The binder covered a largely hydrophobic surface of CbbR, the transcriptional regulator of the RuBisCO operon from an uncultured Gammaproteobacteria bacterium. A binder helix lay across the target's helices, and a binder strand paired with a target strand. All structures and effects reported here were computed, not measured.

Target sequence: MINYTLKQLYSFEAVVRLKSFTKASKELYITQPAVYMQIQQLTQNIGAELLSTKGKKVSPTHIGKKFYQTCLTVIAKLEQSKADIEQTLNPDSGHLEISVATTTNSFVSRVLAQFKQKYPDMTFHLEVTNRKLLLEKLTNHSSDLVIMGEPLQICR

Starting binder, the initial baseline: SRYRAFRPEARAARRLGPDAAFLFRDERERDRFLERNKERAIAELIEEILREGEDEDFWVYARDRRQ

Backbone model:
Amino acid sequence: MINYTLKQLYSFEAVVRLKSFTKASKELYITQPAVYMQIQQLTQNIGAELLSTKGKKVSPTHIGKKFYQTCLTVIAKLEQSKADIEQTLNPDSGHLEISVATTTNSFVSRVLAQFKQKYPDMTFHLEVTNRKLLLEKLTNHSSDLVIMGEPLQICR
Amino acid sequence: SRYRAFRPEARAARRLGPDAAFLFRDERERDRFLERNKERAIAELIEEILREGEDEDFWVYARDRRQ
């Protein structure tokens, strides 16, 4: 039976990634003693040391490195589940509207295809259109990204 | 300002020195959980578009989400 908590996993993951209890505590919005306590409880529940006590830098033990990979997988799955639920409840969540001029479509399409693999939970809509409609999208904020030739005087 | 504009020569978002690359490769899905990090994903997309199109004459206009 697993008896450790998500807080313990998040604390350990942050400490290993940031190589610092202080930076981890700031990212997690808790105190440094709290981060330390969570990792001590995690260590006790696993039955093996996860962080090295030798030397001055924060680093994982051999077992700690294996468990870190487990933490990444578990956290990623829970985050994916949360994102999927949010997208079901709010279809605009994780969605990008992208409007491009015809002349830029070829390389934008290629980049977007690669980007979808990197962010599988995001959805994208690519519209290829003319300059007049692209300028309208800038005016009415109907696209997240607009890619076109040099505009006249829209921003500096 | 409702849109921010980026051009290839400017390379508005230099991406990921060696210190940061480790975090993105393994924590991509964690960054998506933080709703504030939709902006980071957009910044990465802009950087890739600017890099792939660096020989092209175009601008990227990104909607400013800060209000």

The first variant combined R to L at position 30 with G to R at position 53, and predicted binding fell sharply. Binder R30 had made no consistent contact, while G53 had grazed target F107. The variant could not be placed reliably, so crowding by the new arginine was only a possible cause.

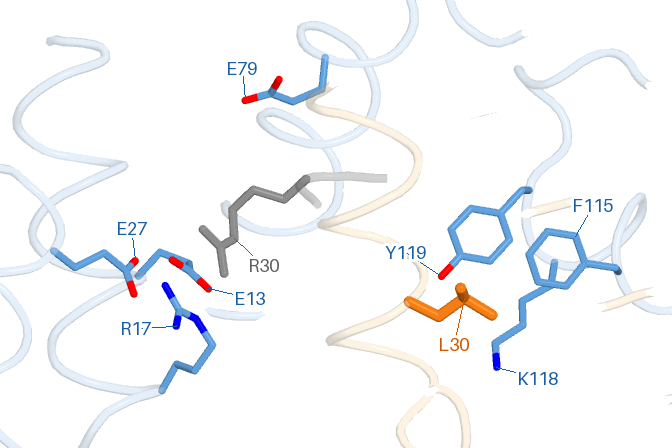
R to L at binder position 30, overlaid on the baseline pose, with target F115, K118 and Y119 among the residues drawn (old side chain gray, new orange, target blue). Only one of the repeated predictions is pictured each time, with dashes for its possible hydrogen bonds; the description keeps to bonds found in a majority of the models.

With E to M at position 27 and E to P at position 52, the predicted interaction suffered severely. Binder E27 had no regular partner, but E52 had rested on target F107 and V111 and formed a salt bridge with R110. No dependable pose emerged. Proline removed that charge and may have distorted the helix.

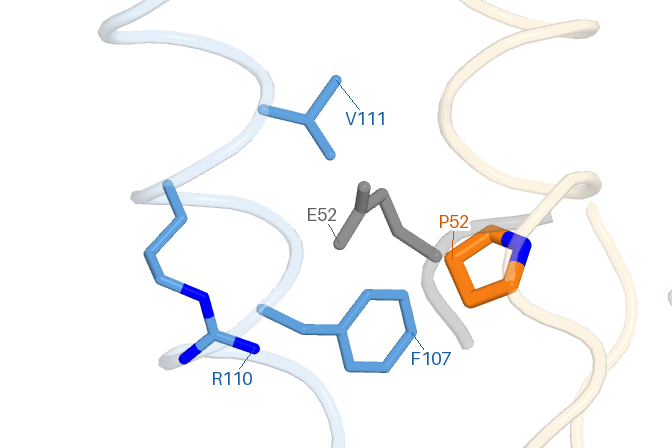
E to P at binder position 52, with target F107, R110 and V111.

For F to Y at position 33, I to M at position 49 and A to N at position 62, modelled binding deteriorated. Of the three original residues, only I49 had been well engaged, against target V108, V111 and I147. Flexible methionine may have suited that patch less, but the variant's placement was too uncertain to tell.

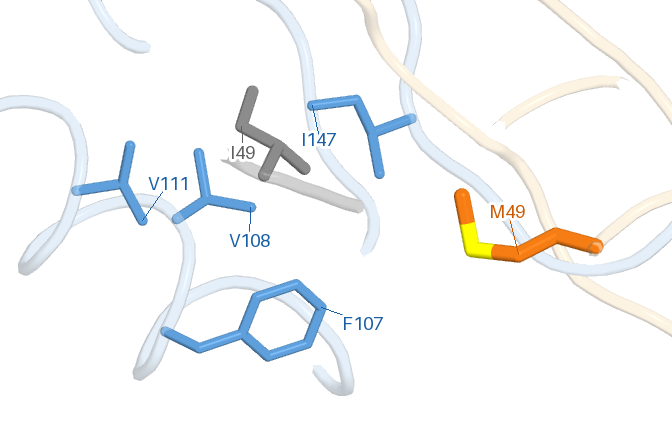
I to M at binder position 49, overlaid on the baseline pose, with target F107, V108, V111 and I147.

Carrying A to T at position 20, A to G at position 41 and E to R at position 54, the binder was predicted to bind better than the baseline. Binder T20 gained contact with target L138. Where A41 had leaned on target Y119, glycine only brushed F115 and Y119, and position 54 stayed unengaged. The pose shifted, perhaps allowed by the smaller residue, though no mutation could be credited alone. All three were carried forward.

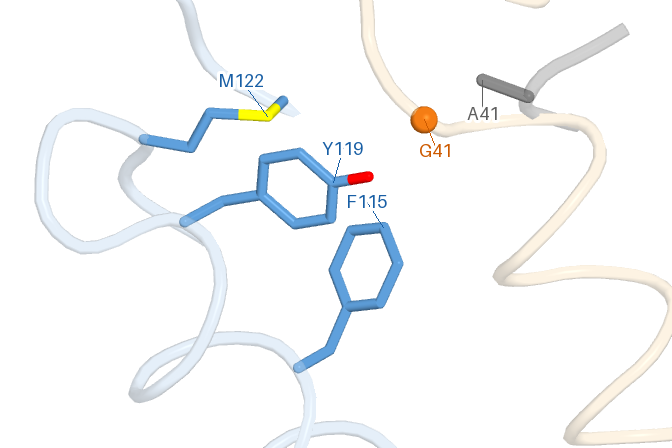
A to G at binder position 41, with target F115, Y119 and M122.

The variant with K to Y at position 38 and Y to F at position 61 was probably a stronger binder than the baseline. Binder K38 had lacked a stable partner in that baseline, whereas Y38 lay against target L96 and D144 and hydrogen-bonded to the D144 backbone. Binder F61 kept the tyrosine's contacts with target L138, V146, M148 and P151, suggesting that the hydroxyl was dispensable. Both mutations were retained.

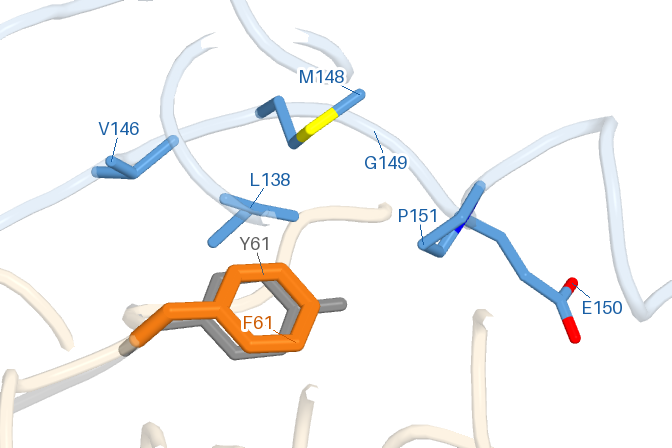
Y to F at binder position 61, with target L138, V146, M148 and P151.

With G to N at position 41, E to D at position 44 and L to N at position 45, the binder likely ranked far below the baseline. Binder G41 had skimmed target F115 and Y119, E44 had formed polar bonds with K118 and Y119, and L45 had sat against L112 and F115. The model found no convincing pose. A shorter acid and two polar amides plausibly mismatched this mostly hydrophobic face.

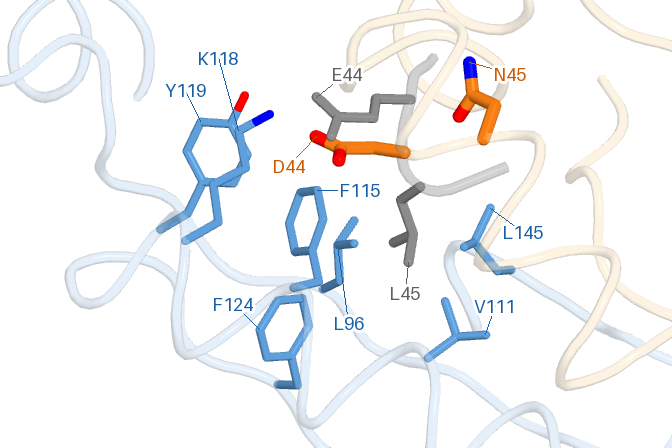
L to N at binder position 45 and E to D at position 44, overlaid on the baseline pose, with target F115, K118 and Y119.

After Y to Q at position 3, E to L at position 39 and D to R at position 57, predicted binding was down substantially. Binder Q3 lost the tyrosine's packing against target L138 and H141 and its hydrogen bonds to the K137 and S143 backbone. Binder L39 kept target Q87 but lost G94 and M122, and the pose moved. Binder R57 turned a repulsion with target E150 into a salt bridge, which apparently could not compensate.

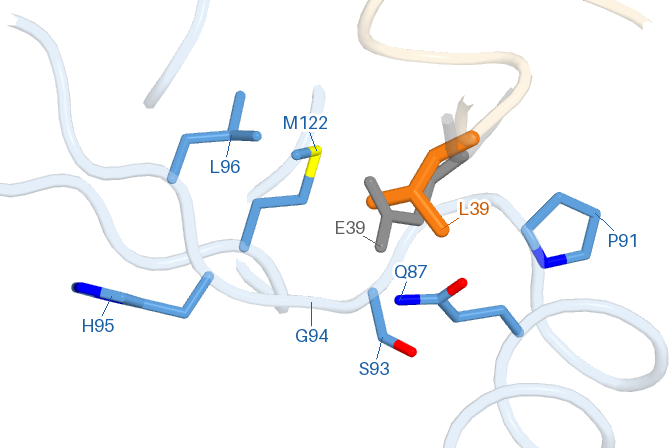
E to L at binder position 39, with target Q87, G94 and M122.

When R to L at position 40 was paired with R to E at position 63, the modelled interaction suffered. Binder R40 and R63 had formed salt bridges with target D92 and D144, respectively. Both bridges vanished, and binder E63 put a like charge beside target D144, a probable penalty even though their backbone hydrogen bond survived.

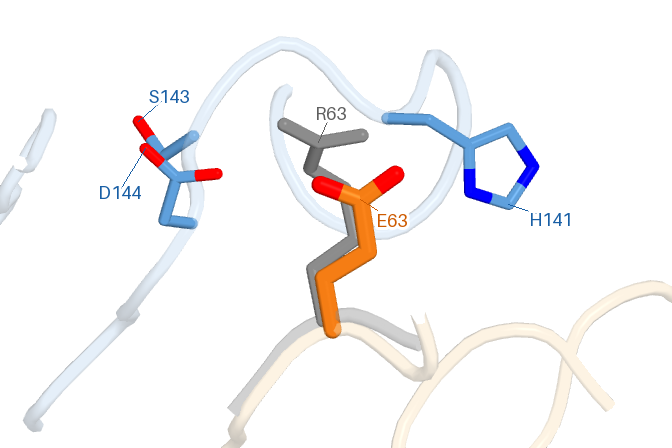
R to E at binder position 63, with target H141, S143 and D144.

For I to L at position 42 and F to L at position 58, predicted binding declined. Binder L42 added target G94 and M122 to the existing L96 contact. Binder L58 kept target F107 and met T104 but no longer reached I147. Either leucine may have had a less suitable shape than the residue it replaced.

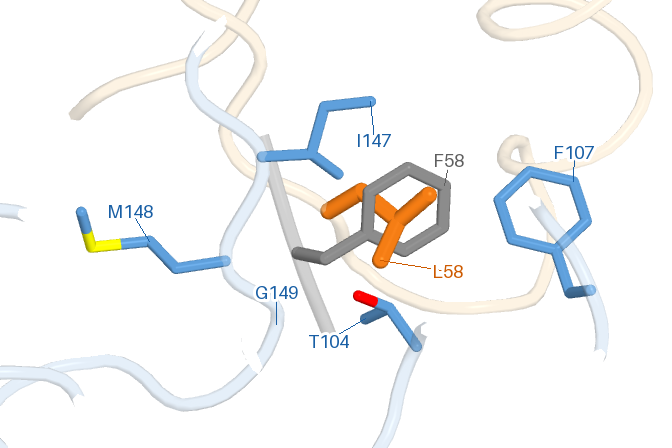
F to L at binder position 58, with target T104, F107 and I147.

Carrying S to F at position 1, I to V at position 42 and L to I at position 45, the binder was expected to bind worse than the baseline. Binder F1 lost serine's contact with target H141, V42 kept L96 and added M122, and I45 exchanged L112 for F124. The helix substitutions preserved hydrophobicity, so shape may have mattered.

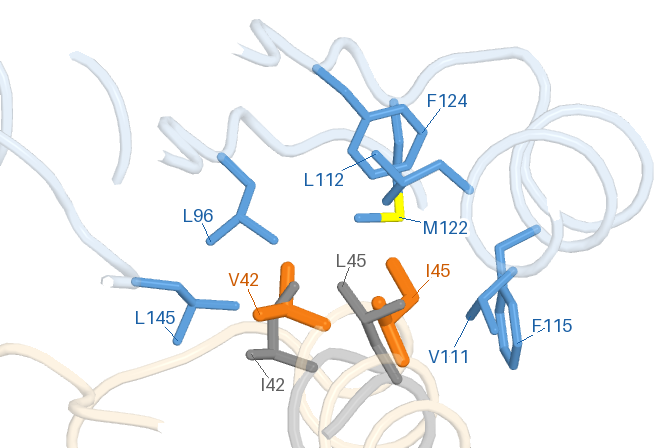
L to I at binder position 45 and I to V at position 42, with target L96, L112, F115, M122 and F124.

Versus the baseline, the variant with P to L at position 18 and E to P at position 39 was probably the stronger binder. Binder L18 reached target E150, where proline had made no lasting contact, and binder F22 now met target I154. Binder P39 kept target Q87 and M122, lost G94, and may have stiffened the loop leading into its helix. Both mutations entered the baseline.

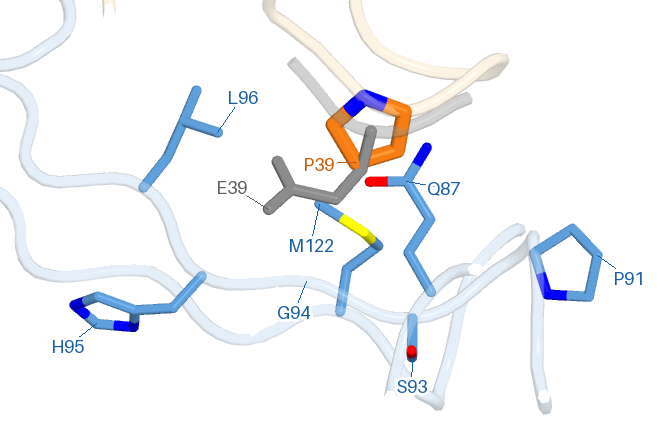
E to P at binder position 39, with target Q87, G94 and M122.

With D to P at position 19 and F to I at position 58, the binder likely ranked alongside the baseline, which was kept. Binder P19 gave up a salt bridge with target R156, and I58 retained target F107 while trading T104 and I147 for M148. Neither the salt bridge nor an aromatic ring at position 58 therefore appeared essential.

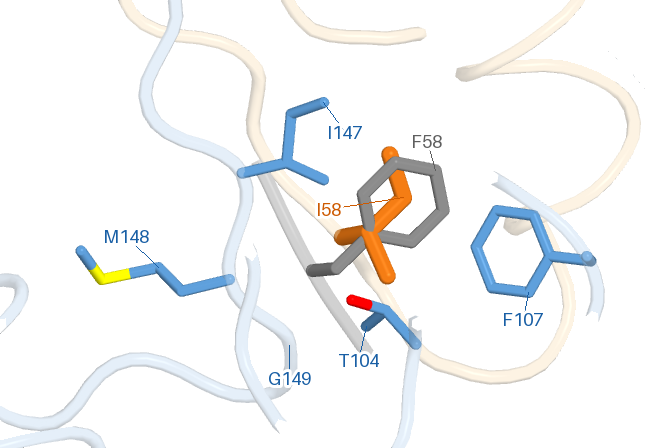
F to I at binder position 58, with target T104, F107, I147 and M148.

After I to A at position 42 and V to L at position 60, computed binding was down. Binder A42 still touched target L96 but lost F115, as might be expected of a shorter side chain. Binder L60 contacted target I147, as valine had, though leucine is generally less suited to a strand.

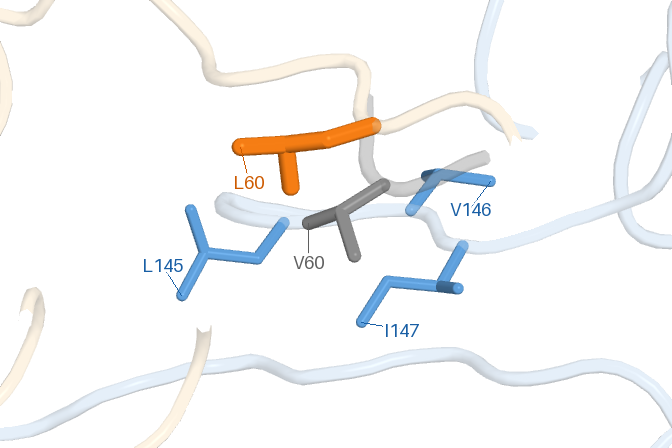
V to L at binder position 60, with target L145, V146 and I147.

With R to H at position 2, R to V at position 40 and R to S at position 63, the predicted interaction weakened. Binder H2 largely withdrew from target H141, V40 met P91 instead of D92, and S63 kept its backbone bond to D144 but not the salt bridge. Since serine brought no repulsion, the lost charge pairing may itself have been costly.

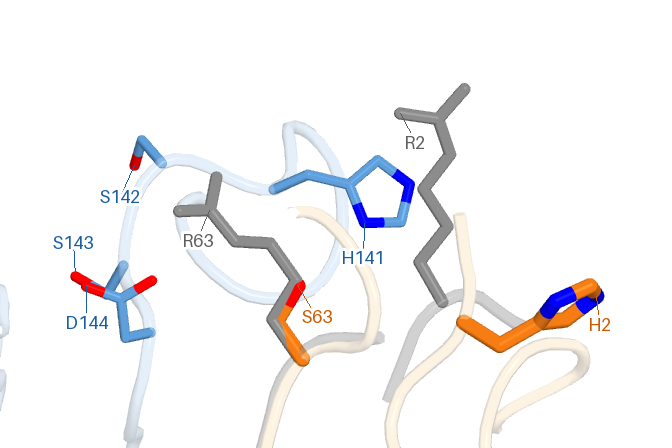
R to S at binder position 63 and R to H at position 2, with target H141 and D144.

For P to L at position 39 and L to W at position 45, modelled binding deteriorated greatly. Binder L39 added target P91 and D92, while W45 spread from target L112 and F115 onto L96, I98, V111 and L145. These broader contacts did not explain the decline. An oversized ring or a looser loop could have been responsible.

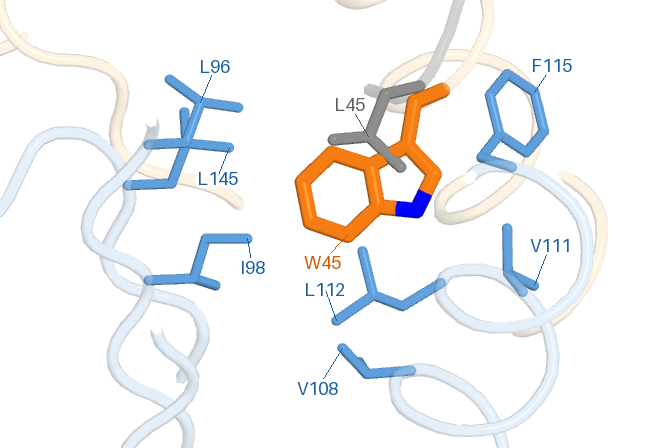
L to W at binder position 45, with target L96, I98, V111, L112, F115 and L145.

Carrying E to K at position 52 and F to L at position 58, the binder was predicted to bind worse than the baseline. Binder K52 hydrogen-bonded to target Q114 but lost V111 and the R110 salt bridge, and L58 again lost I147. Because the variant with I58 had tolerated losing I147, the charge reversal or leucine's shape seemed a likelier cause.

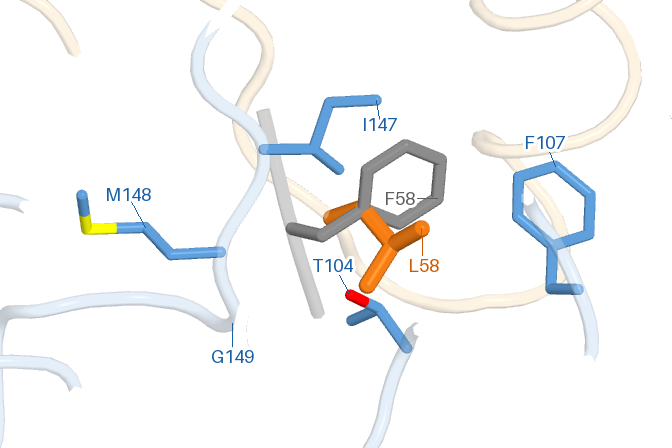
F to L at binder position 58, with target T104, F107 and I147.

The best design overall carried L18, T20, Y38, P39, G41, R54 and F61. It was predicted to bind far better than the starting binder, with a confidently modelled interface.

Final sequence: SRYRAFRPEARAARRLGLDTAFLFRDERERDRFLERNYPRGIAELIEEILREGRDEDFWVFARDRRQ

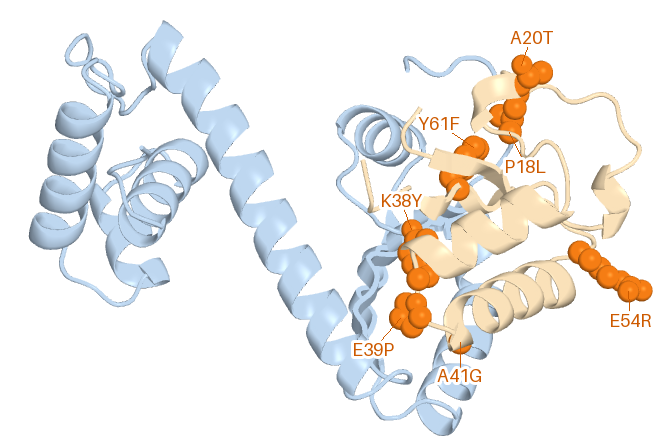
The final complex, with the target pale blue, the binder pale orange and side chains that differ from the start as orange spheres.

Although no mutation was tested alone, the predictions favored medium-sized aliphatic side chains along the binder helix: I42, L45 and I49 against target L96, V108, V111, L112, F115 and I147, with a small residue at binder position 41. They also favored a binder strand pairing with target V146 and M148, bearing V60 and an aromatic ring at position 61. Binder Y3 suited target L138 and H141, Y38 suited L96 and D144, and L18 and P39 accompanied a further gain. Binder position 58 accepted phenylalanine or isoleucine against target F107.

Around this core, the predictions favored complementary charges, with binder E44 and E52 facing target K118 and R110, and binder R40 and R63 facing target D92 and D144. They argued against removing or reversing those charges, proline within the contacting helix, polar or bulky residues at binder position 45, reshaping position 42, and leucine at positions 39 and 58.